Starting nanobody (the binder), 117 residues: EVQLVESGGGLVQPGGSLRLSCVGSGRTSGIVSTGWYRQAPGQEPEFLARILWSGSTRYADSVKGRFTISRDLAKSTVYLQMDYLKPEDTAVYYCNAFDWELARSAWGQGTQVTVSS
Target, a BolA-family transcriptional regulator from Burkholderiales: MNTLAITAPNMEQRLREKLTPTALQVLDESHAHDGHAGANGTGFGTHFRVRIASPMFTGLPRVRQHRLVYDALQEFIDRGAHAIAIEIL

In silico complex, binder last:
Amino acid sequence: MNTLAITAPNMEQRLREKLTPTALQVLDESHAHDGHAGANGTGFGTHFRVRIASPMFTGLPRVRQHRLVYDALQEFIDRGAHAIAIEIL
Amino acid sequence: EVQLVESGGGLVQPGGSLRLSCVGSGRTSGIVSTGWYRQAPGQEPEFLARILWSGSTRYADSVKGRFTISRDLAKSTVYLQMDYLKPEDTAVYYCNAFDWELARSAWGQGTQVTVSS
């Protein structure tokens, strides 16, 4: 299994590496929707929520704060994690 | 919400080239990246290429060196140039745009590419 399986723990590790968060929680909300792709690692049909605070957000407008999070998760998005909500704490 | 329309597919001989276009309409201001995927019958969708807001690009190993993603922001269009096409490239090609405000991707309806003699 490659290290890019689309799971909340893997996404949290990537966000810790890229954004040095002061608060972080990734929630897998896929159970609340039809279909659950997490078991096969493809990410299609998954829904995640990222709750995050980071000093890297300071002074940035909201769109750029969200962009930093999505850029950090880009490989997951490439592989099929296409529903990712962000809550800036 | 953004609407995406792919075009440029068709029948091409092995070794040939095609350029696919993905035109966005509606609200496009939320798009932070656009990518291309393909799906052959009975298979899972396969990631091919993605262009980020910054202009940086990413490619799947299977197409690196043969496919090139690019964009024209004034036209709200992302392109996939496909060179040295092979029969195994036969699939429906979809564009996909990730919208930060909706927190999800939008998909086009797809365009068929067939590589055959």
């Amino acid at each position: 299994m490659n290290t890019l399986a689309i799971t909340a723990p893997n996404m949290e590790q990537r966000l810790r590496e890229k954004l040095t968060p002061t608060a972080l929680q990734v929630l897998d909300e896929s159970h609340a929707h039809d279909g659950h792709a997490g078991a096969n690692g493809t990410g299609f049909g998954t829904h995640f929520r990222v709750r995050i605070a980071s000093p890297m957000f300071t002074g940035l407008p909201r769109v750029r704060q969200h962009r930093l999070v999505y850029d950090a998760l880009q490989e997951f998005i490439d592989r099929g994690a296409h529903a990712i909500a962000i809550e800036i704490l | 919400e953004v609407q995406l329309v792919e075009s440029g597919g068709g029948l091409v001989q092995p070794g040939g080239s095609l350029r696919l276009s993905c035109v966005g309409s509606g609200r496009t201001s939320g798009i932070v990246s656009t990518g291309w995927y393909r799906q052959a019958p009975g298979q899972e969708p396969e990631f091919l290429a993605r262009i980020l807001w910054s202009g940086s690009t990413r490619y799947a190993d299977s197409v690196k060196g043969r496919f090139t993603i690019s964009r024209d922001l004034a036209k709200s269009t992302v392109y996939l140039q496909m060179d040295y096409l092979k029969p195994e490239d036969t699939a429906v090609y979809y564009c996909n745009a990730f919208d930060w405000e909706l927190a999800r991707s939008a998909w086009g309806q797809g365009t068929q590419v067939t590589v055959s003699s």

Both chains are numbered sequentially from their first residue as shown. Nothing here is measured: structures and outcomes alike are computed, each mutation being judged by how a structure prediction model rates the resulting interface.

In the starting model, the nanobody covers a helical stretch of the target from Val63 to Asp78, together with loop residues Phe44, His82 and Ala83 and strand residues Ile84 and Ala85. On the binder's framework, Tyr37 lies against Phe44 and His82 and hydrogen-bonds to His82 and to the backbone of Ile77 and Asp78. Pro45 and Trp107 also touch Phe44, and Phe47 touches Asp78. In CDR2, Arg50 and Arg58 form salt bridges with Asp78, Leu52 meets Gln74, and Trp53 covers Arg67. In CDR3, Phe98 and Trp100 supply aromatic surface around Tyr70, while Ala103 and Ser105 pair backbone to backbone with Ile84 and His82.

Each step below mutates the parent, meaning the best design so far.

### Step 1: Ser105Tyr

Binder Ser105, in CDR3, shares a backbone hydrogen bond with target His82 and rests against it. Does Ser105Tyr disrupt the binder's association with the target?

Result: Yes, association is predicted to be disrupted, and the parent stays. The model does not place Tyr105 reliably. Tyrosine is much larger than serine, so crowding beside His82 is a likely reason.

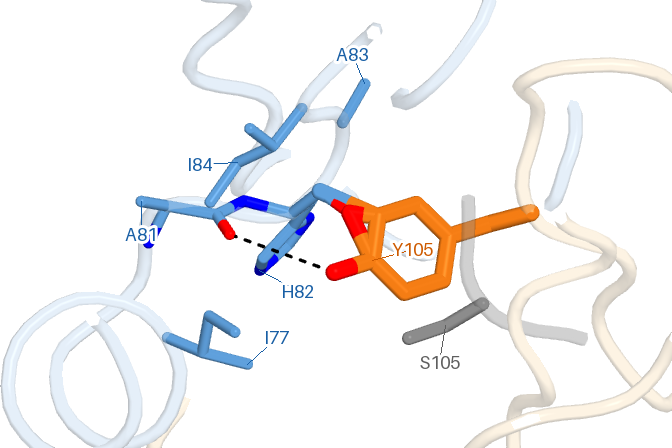
Ser105Tyr in close-up, with the old side chain in gray, the new one in orange and target residues, including His82 and Ala83, in blue. These views use one predicted model apiece and draw its polar contacts as dashes; the text counts only contacts that most of the models share.

### Step 2: Val32Phe/Arg50Gly/Phe98Leu

In the parent, Val32 (CDR1) just reaches target Tyr70, Arg50 (CDR2) has its salt bridge with Asp78, and Phe98 (CDR3) lies against Tyr70, His82 and Ile84. Comment on whether Val32Phe/Arg50Gly/Phe98Leu favours or disfavours binding to the target.

Result: It is predicted to disfavour binding; the parent is kept. No dependable position emerges for the three new residues. Glycine cannot replace arginine's positive charge near Asp78, which may contribute, but the mutations came together and their shares are unknown.

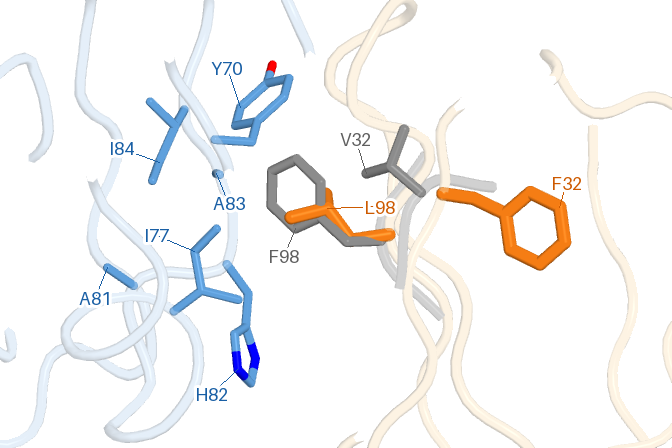
Phe98Leu and Val32Phe laid onto the parent's pose, near target residues Tyr70, Ile77 and His82.

### Step 3: Arg104Asn

Arg104 in CDR3 lies along target Ala83. What's the verdict on Arg104Asn?

Result: Unfavourable, with weaker binding predicted, so Arg104 remains. Asn104 has no trustworthy placement. Its shorter side chain probably covers less of the surface around Ala83.

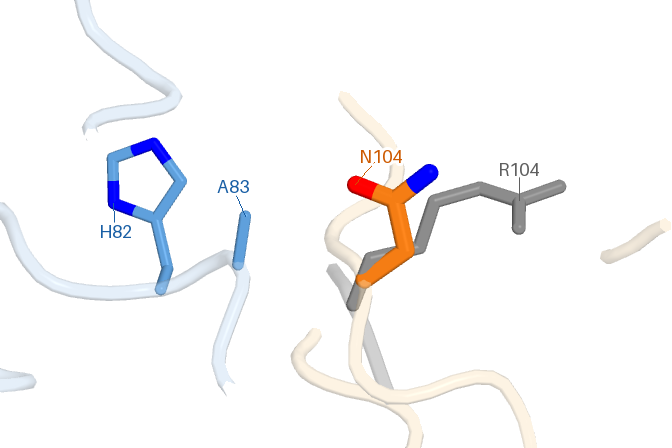
Arg104Asn beside target residues His82 and Ala83.

### Step 4: Phe98Tyr

Phe98 is tried again, this time alone. In the parent it touches target Tyr70, His82 and Ile84. Does Phe98Tyr disrupt the binder's association with the target?

Result: Yes, the prediction is for disrupted association, and phenylalanine stays. The model is unsure where Tyr98 goes. The two side chains differ only by a hydroxyl, so that added polar group may be poorly accommodated in a largely nonpolar setting.

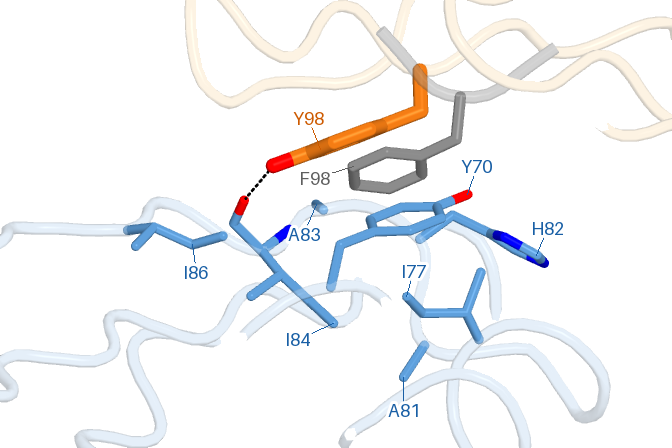
Phe98Tyr among target residues including Tyr70, Ile77, His82 and Ile84.

### Step 5: Gly30Ser/Val32Ile/Ser105Ala

Gly30 (CDR1) has no lasting contact with the target, Val32 only grazes Tyr70, and Ser105 holds His82 through its backbone and by direct contact. Comment on whether Gly30Ser/Val32Ile/Ser105Ala favours or disfavours binding to the target.

Result: It is predicted to favour binding, and all three mutations carry forward into a new parent. Ile32 now sits firmly against Tyr70, plausibly because it is larger than valine. Ala105 keeps both contacts with His82, while Ser30 still touches nothing steadily. Elsewhere, Tyr37 gains contact with Asp78 and Trp107 loses Phe44. Which mutation matters most is not resolved.

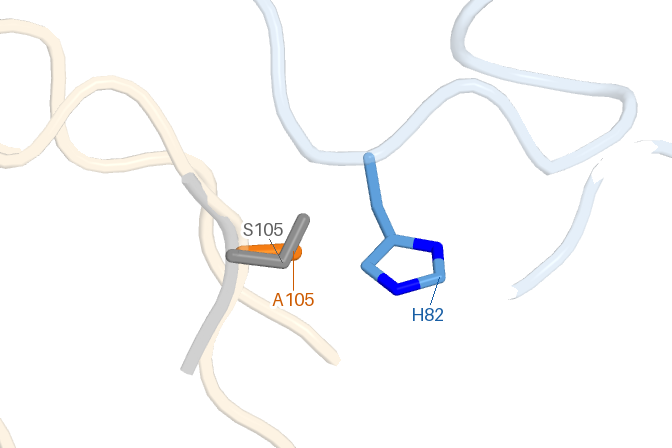
Ser105Ala beside target residue His82.

### Step 6: Arg50Lys/Trp100Leu

In the new parent, Arg50 touches target Gln74 as well as forming its salt bridge with Asp78. Trp100 covers Val63, His66 and Tyr70. What's the verdict on Arg50Lys/Trp100Leu?

Result: Unfavourable: binding is predicted to weaken, and the parent stands. Lys50 keeps the salt bridge and hydrogen-bonds to Gln74. Leu100 still meets Val63 and His66 but no longer Tyr70, and Ala103 loses Ala85. Leucine's smaller, non-aromatic side chain may be the weak point, though the pair was not separated.

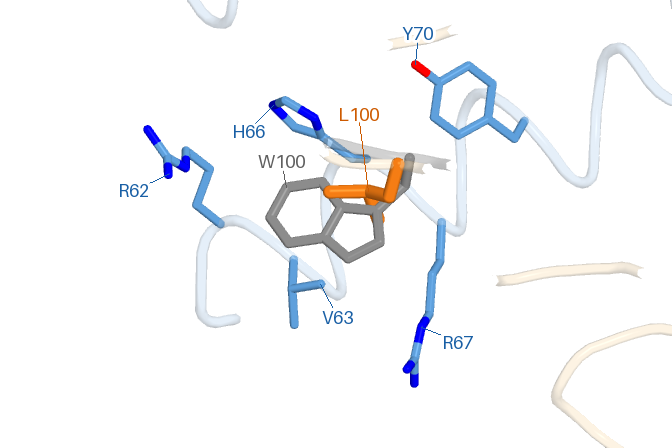
Trp100Leu near target residues Arg62, Val63, His66, Arg67 and Tyr70.

### Step 7: Trp53Tyr

In this parent, Trp53 in CDR2 lies over target Arg67 and hydrogen-bonds to Asp71. Does Trp53Tyr disrupt the binder's association with the target?

Result: Yes, disruption is predicted, and tryptophan is retained. Tyr53 still covers Arg67, but the hydrogen bond to Asp71 is gone. That loss, along with a smaller aromatic surface, probably accounts for the result.

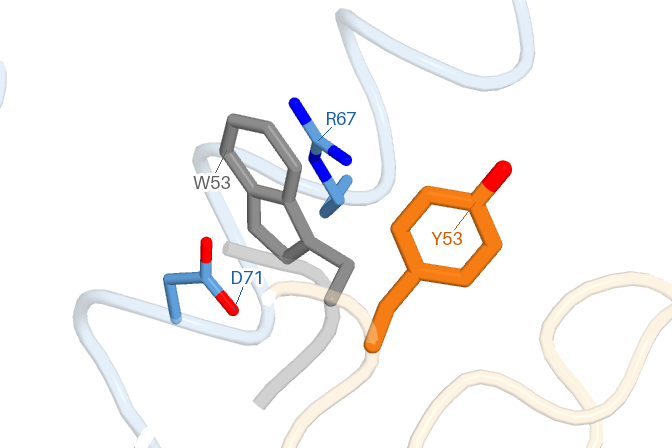
Trp53Tyr with target residues Arg67 and Asp71.

### Step 8: Phe98Leu/Ala103Leu

Phe98 now touches target Tyr70, Ile77 and His82. Ala103 pairs with Ile84 through its backbone and rests against Ala85. Comment on whether Phe98Leu/Ala103Leu favours or disfavours binding to the target.

Result: It is predicted to disfavour binding strongly, so neither mutation is kept. Both leucines lack a reliable placement. Extra bulk at position 103 may crowd Ala85, but this pair cannot show which mutation does the harm.

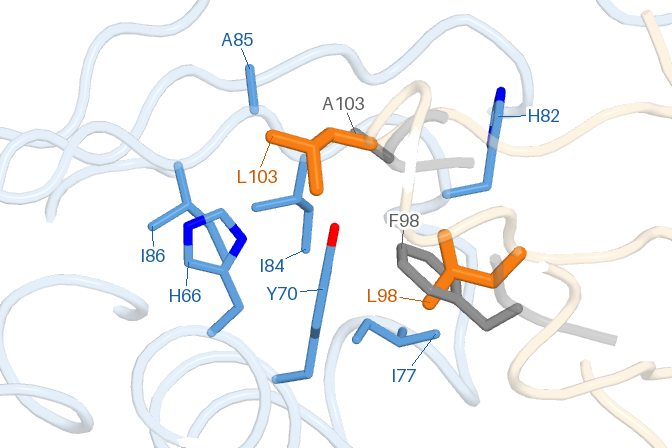
Ala103Leu and Phe98Leu near target residues including Tyr70, His82, Ile84 and Ala85.

### Step 9: Ile32Gln/Phe98Leu

Ile32 lies against target Tyr70, and Phe98 against Tyr70, Ile77 and His82. What's the verdict on Ile32Gln/Phe98Leu?

Result: Favourable: binding is predicted to improve, and both mutations join the parent. Gln32 keeps Tyr70 and adds a hydrogen bond to Gln74, which its polar side chain makes possible. Leu98 retains all three of phenylalanine's contacts. Asn96 gains a hydrogen bond to His82, Tyr37 regains Phe44, and Arg50 now touches Ile77. There are losses too: Arg50's salt bridge with Asp78, Tyr37's contact with Asp78, and Ala103's backbone bond to Ile84. The contacts therefore explain the gain only in part, and credit stays shared.

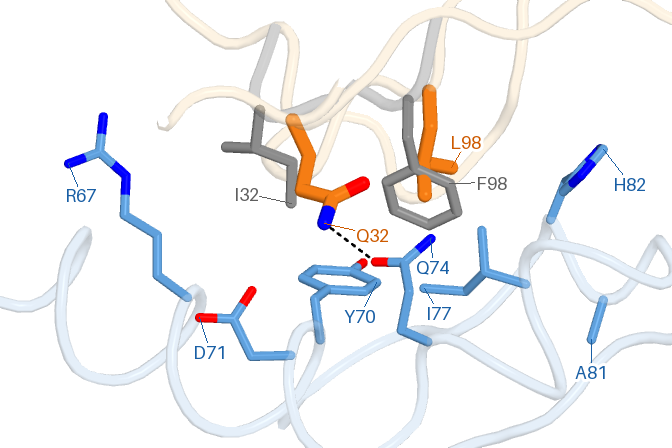
Phe98Leu and Ile32Gln among target residues including Tyr70, Gln74, Ile77 and His82.

### Step 10: Arg50Asp/Arg58Asn

Arg50 now rests against target Ile77, while Arg58 touches Gln74 and Asp78 and forms a salt bridge with Asp78. Does Arg50Asp/Arg58Asn disrupt the binder's association with the target?

Result: Yes, a large disruption is predicted, and both arginines stay. Neither new residue is placed with confidence. The pair removes two positive charges and adds a negative one near Asp78, a likely source of repulsion.

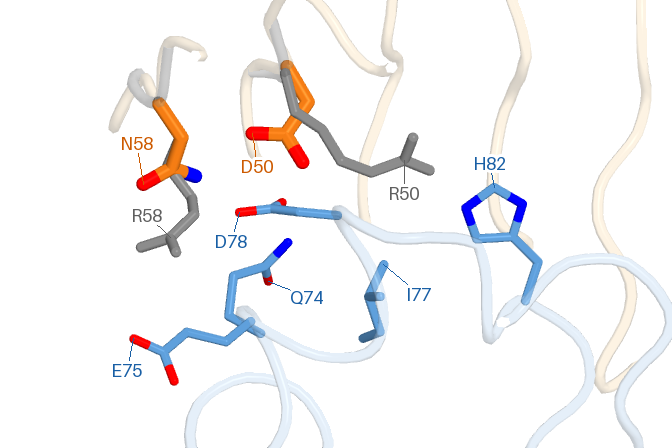
Arg58Asn and Arg50Asp laid onto the parent's pose, near target residues including Gln74, Ile77 and Asp78.

### Step 11: Asn96Asp/Ala103Asn/Arg104Lys

These are three CDR3 positions: Asn96 hydrogen-bonds to target His82, Ala103 rests against Ala85, and Arg104 makes only light contact with His82 and Ala83. Comment on whether Asn96Asp/Ala103Asn/Arg104Lys favours or disfavours binding to the target.

Result: It is predicted to disfavour binding by a wide margin, and the parent is unchanged. No reliable placement is available for any of the three. Asparagine is larger and more polar than alanine, which may suit the spot beside Ala85 badly, but the blame cannot be divided.

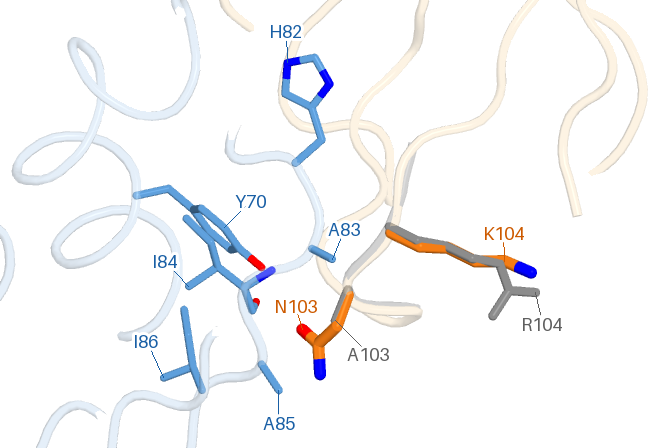
Ala103Asn and Arg104Lys laid onto the parent's pose, near target residues including His82, Ala83 and Ala85.

### Step 12: Leu52Asp/Trp53Phe/Trp100Phe

Leu52 touches target Gln74, Trp53 covers Arg67, and Trp100 spans Val63, His66 and Tyr70. What's the verdict on Leu52Asp/Trp53Phe/Trp100Phe?

Result: Unfavourable, with much weaker binding predicted; all three originals remain. The model gives the new residues no clear position. Both tryptophans shrink to a smaller aromatic ring, so lost coverage is a reasonable guess, but Leu52Asp may be equally to blame.

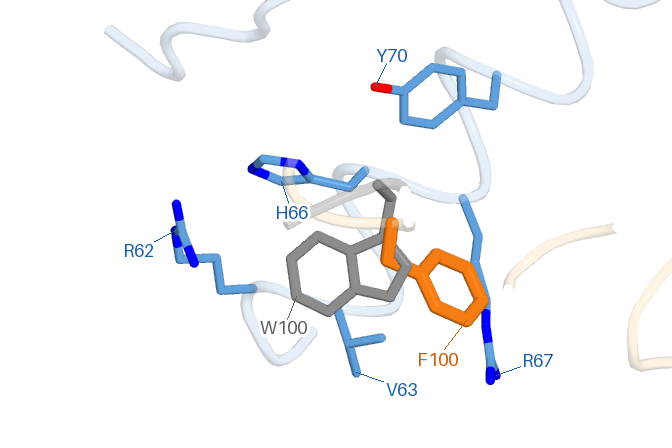
Trp100Phe laid onto the parent's pose, near target residues Arg62, Val63, His66, Arg67 and Tyr70.

### Step 13: Leu98Lys/Arg104Val

Leu98 lies against target Tyr70, Ile77 and His82, and Arg104 lightly touches His82 and Ala83. Does Leu98Lys/Arg104Val disrupt the binder's association with the target?

Result: Yes, association is predicted to be severely disrupted, and the parent holds. Neither residue settles convincingly. Lysine brings a charge to a place where leucine made nonpolar contact, which probably hurts, though Arg104Val may also contribute.

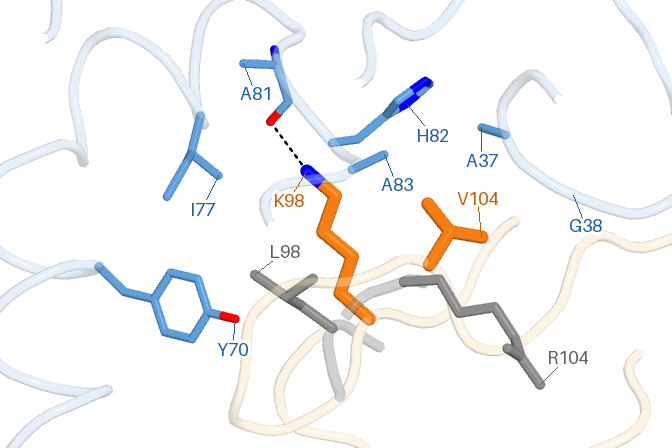
Leu98Lys and Arg104Val near target residues including Tyr70, Ile77, His82 and Ala83.

### Step 14: Trp53Tyr/Leu98Gly

Trp53 covers target Arg67, and Leu98 touches Tyr70, Ile77 and His82. Comment on whether Trp53Tyr/Leu98Gly favours or disfavours binding to the target.

Result: It is predicted to disfavour binding heavily, so both mutations are dropped. Their positions are uncertain in the model. Glycine has no side chain with which to replace leucine's contacts, a likely cost. Trp53Tyr was also unfavourable alone, in an earlier parent.

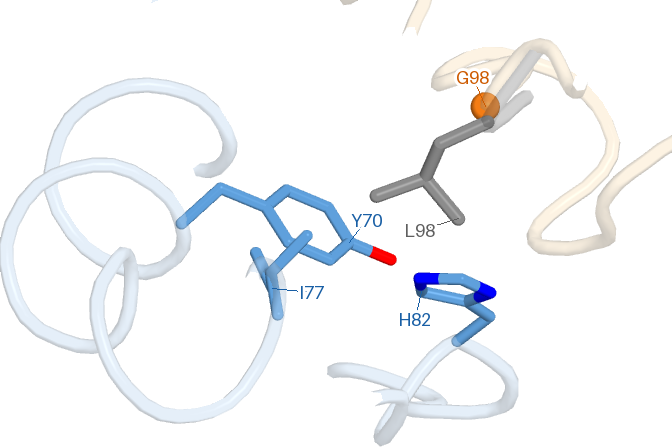
Leu98Gly laid onto the parent's pose, near target residues Tyr70, Ile77 and His82.

### Step 15: Gln32Leu/Arg50Glu/Arg58Ile

Gln32 touches target Tyr70 and hydrogen-bonds to Gln74, Arg50 rests against Ile77, and Arg58 holds Asp78 by a salt bridge while also touching Gln74. What's the verdict on Gln32Leu/Arg50Glu/Arg58Ile?

Result: Unfavourable, with a large predicted loss of binding; the parent remains. The new side chains are not confidently located. As in Step 10, positive charge near Asp78 is replaced, here by one negative and one neutral residue, which is the likeliest common problem. The part played by Gln32Leu is unknown.

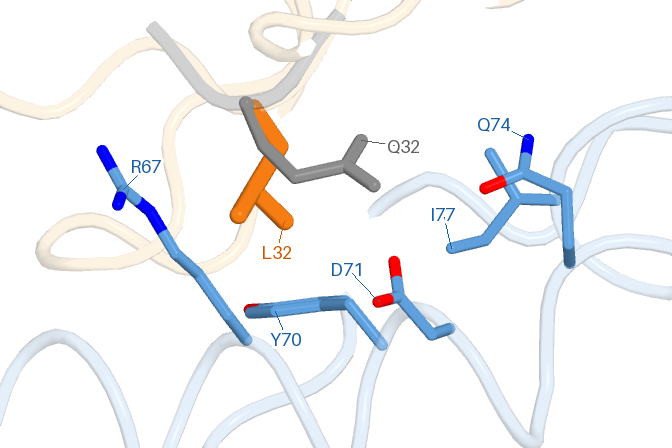
Gln32Leu laid onto the parent's pose, near target residues including Tyr70, Asp71 and Gln74.

### Step 16: Ala103Gly

Ala103 rests against target Ala85, without the backbone bond to Ile84 that it had before Step 9. Does Ala103Gly disrupt the binder's association with the target?

Result: No, association is predicted to be promoted, and Gly103 is carried forward. The backbone hydrogen bond with Ile84 is present again, though contact with Ala85 is lost. Trp100 gains a hydrogen bond from its backbone to His66, and Glu101 a salt bridge with Arg62. Gln32 exchanges its hydrogen bond to Gln74 for one to Asp71, and Leu98 no longer touches His82. Glycine's small size probably lets the loop sit closer to the strand.

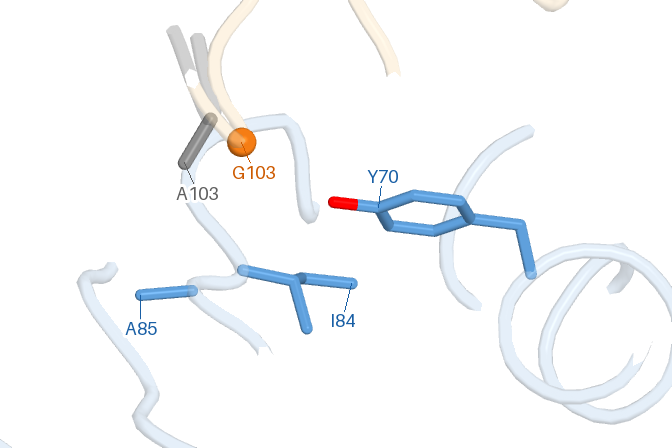
Ala103Gly near target residues Tyr70, Ile84 and Ala85.

### What this target wants

The best design is the one from Step 16, predicted to be far better than the start, with moderate confidence in its interface. It carries Gly30Ser, Val32Gln, Phe98Leu, Ala103Gly and Ser105Ala: EVQLVESGGGLVQPGGSLRLSCVGSGRTSSIQSTGWYRQAPGQEPEFLARILWSGSTRYADSVKGRFTISRDLAKSTVYLQMDYLKPEDTAVYYCNALDWELGRAAWGQGTQVTVSS

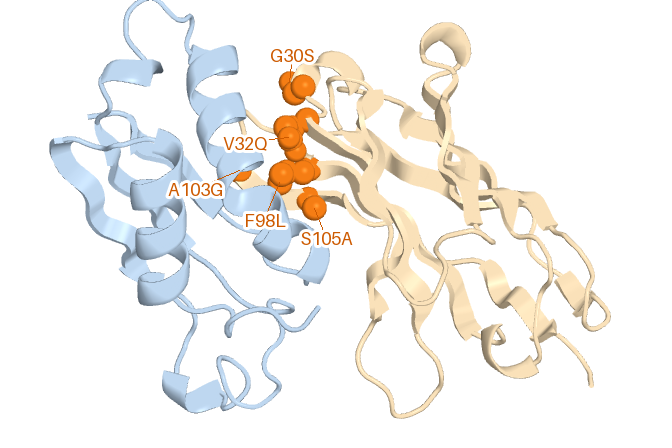
The whole final complex, with the target in pale blue, the binder in pale orange and the side chains that differ from the start shown as orange spheres.

The predictions favour positive charge opposite target Asp78. Arg58 supplies the salt bridge in the final model, and both sets of mutations that put an acid at position 50 while removing Arg58 fare far worse. Broad aromatic surface is favoured at Trp53, over Arg67, where tyrosine alone is a step down. The same seems true of Trp100, over Val63, His66 and Tyr70, although its replacements were only tested in company.

Position 98 faces Tyr70 and Ile77 and appears to want a nonpolar side chain. Leucine succeeds there alongside Gln32 but not in two other combinations, so its merit depends on context. Tyrosine fares worse, as do the sets containing lysine or glycine. At position 32, glutamine can reach both Tyr70 and a polar neighbour, though its benefit was never isolated.

Along the strand edge, small residues look best: glycine at 103, where the evidence is direct, and alanine at 105, where it comes from a group. Both leave the backbone bonds to Ile84 and His82 in place. Arg104 is best left alone, since no replacement helped. Overall, the predictions advise against acids near Asp78, bulk at 103 or 105, and polar or charged groups at 98.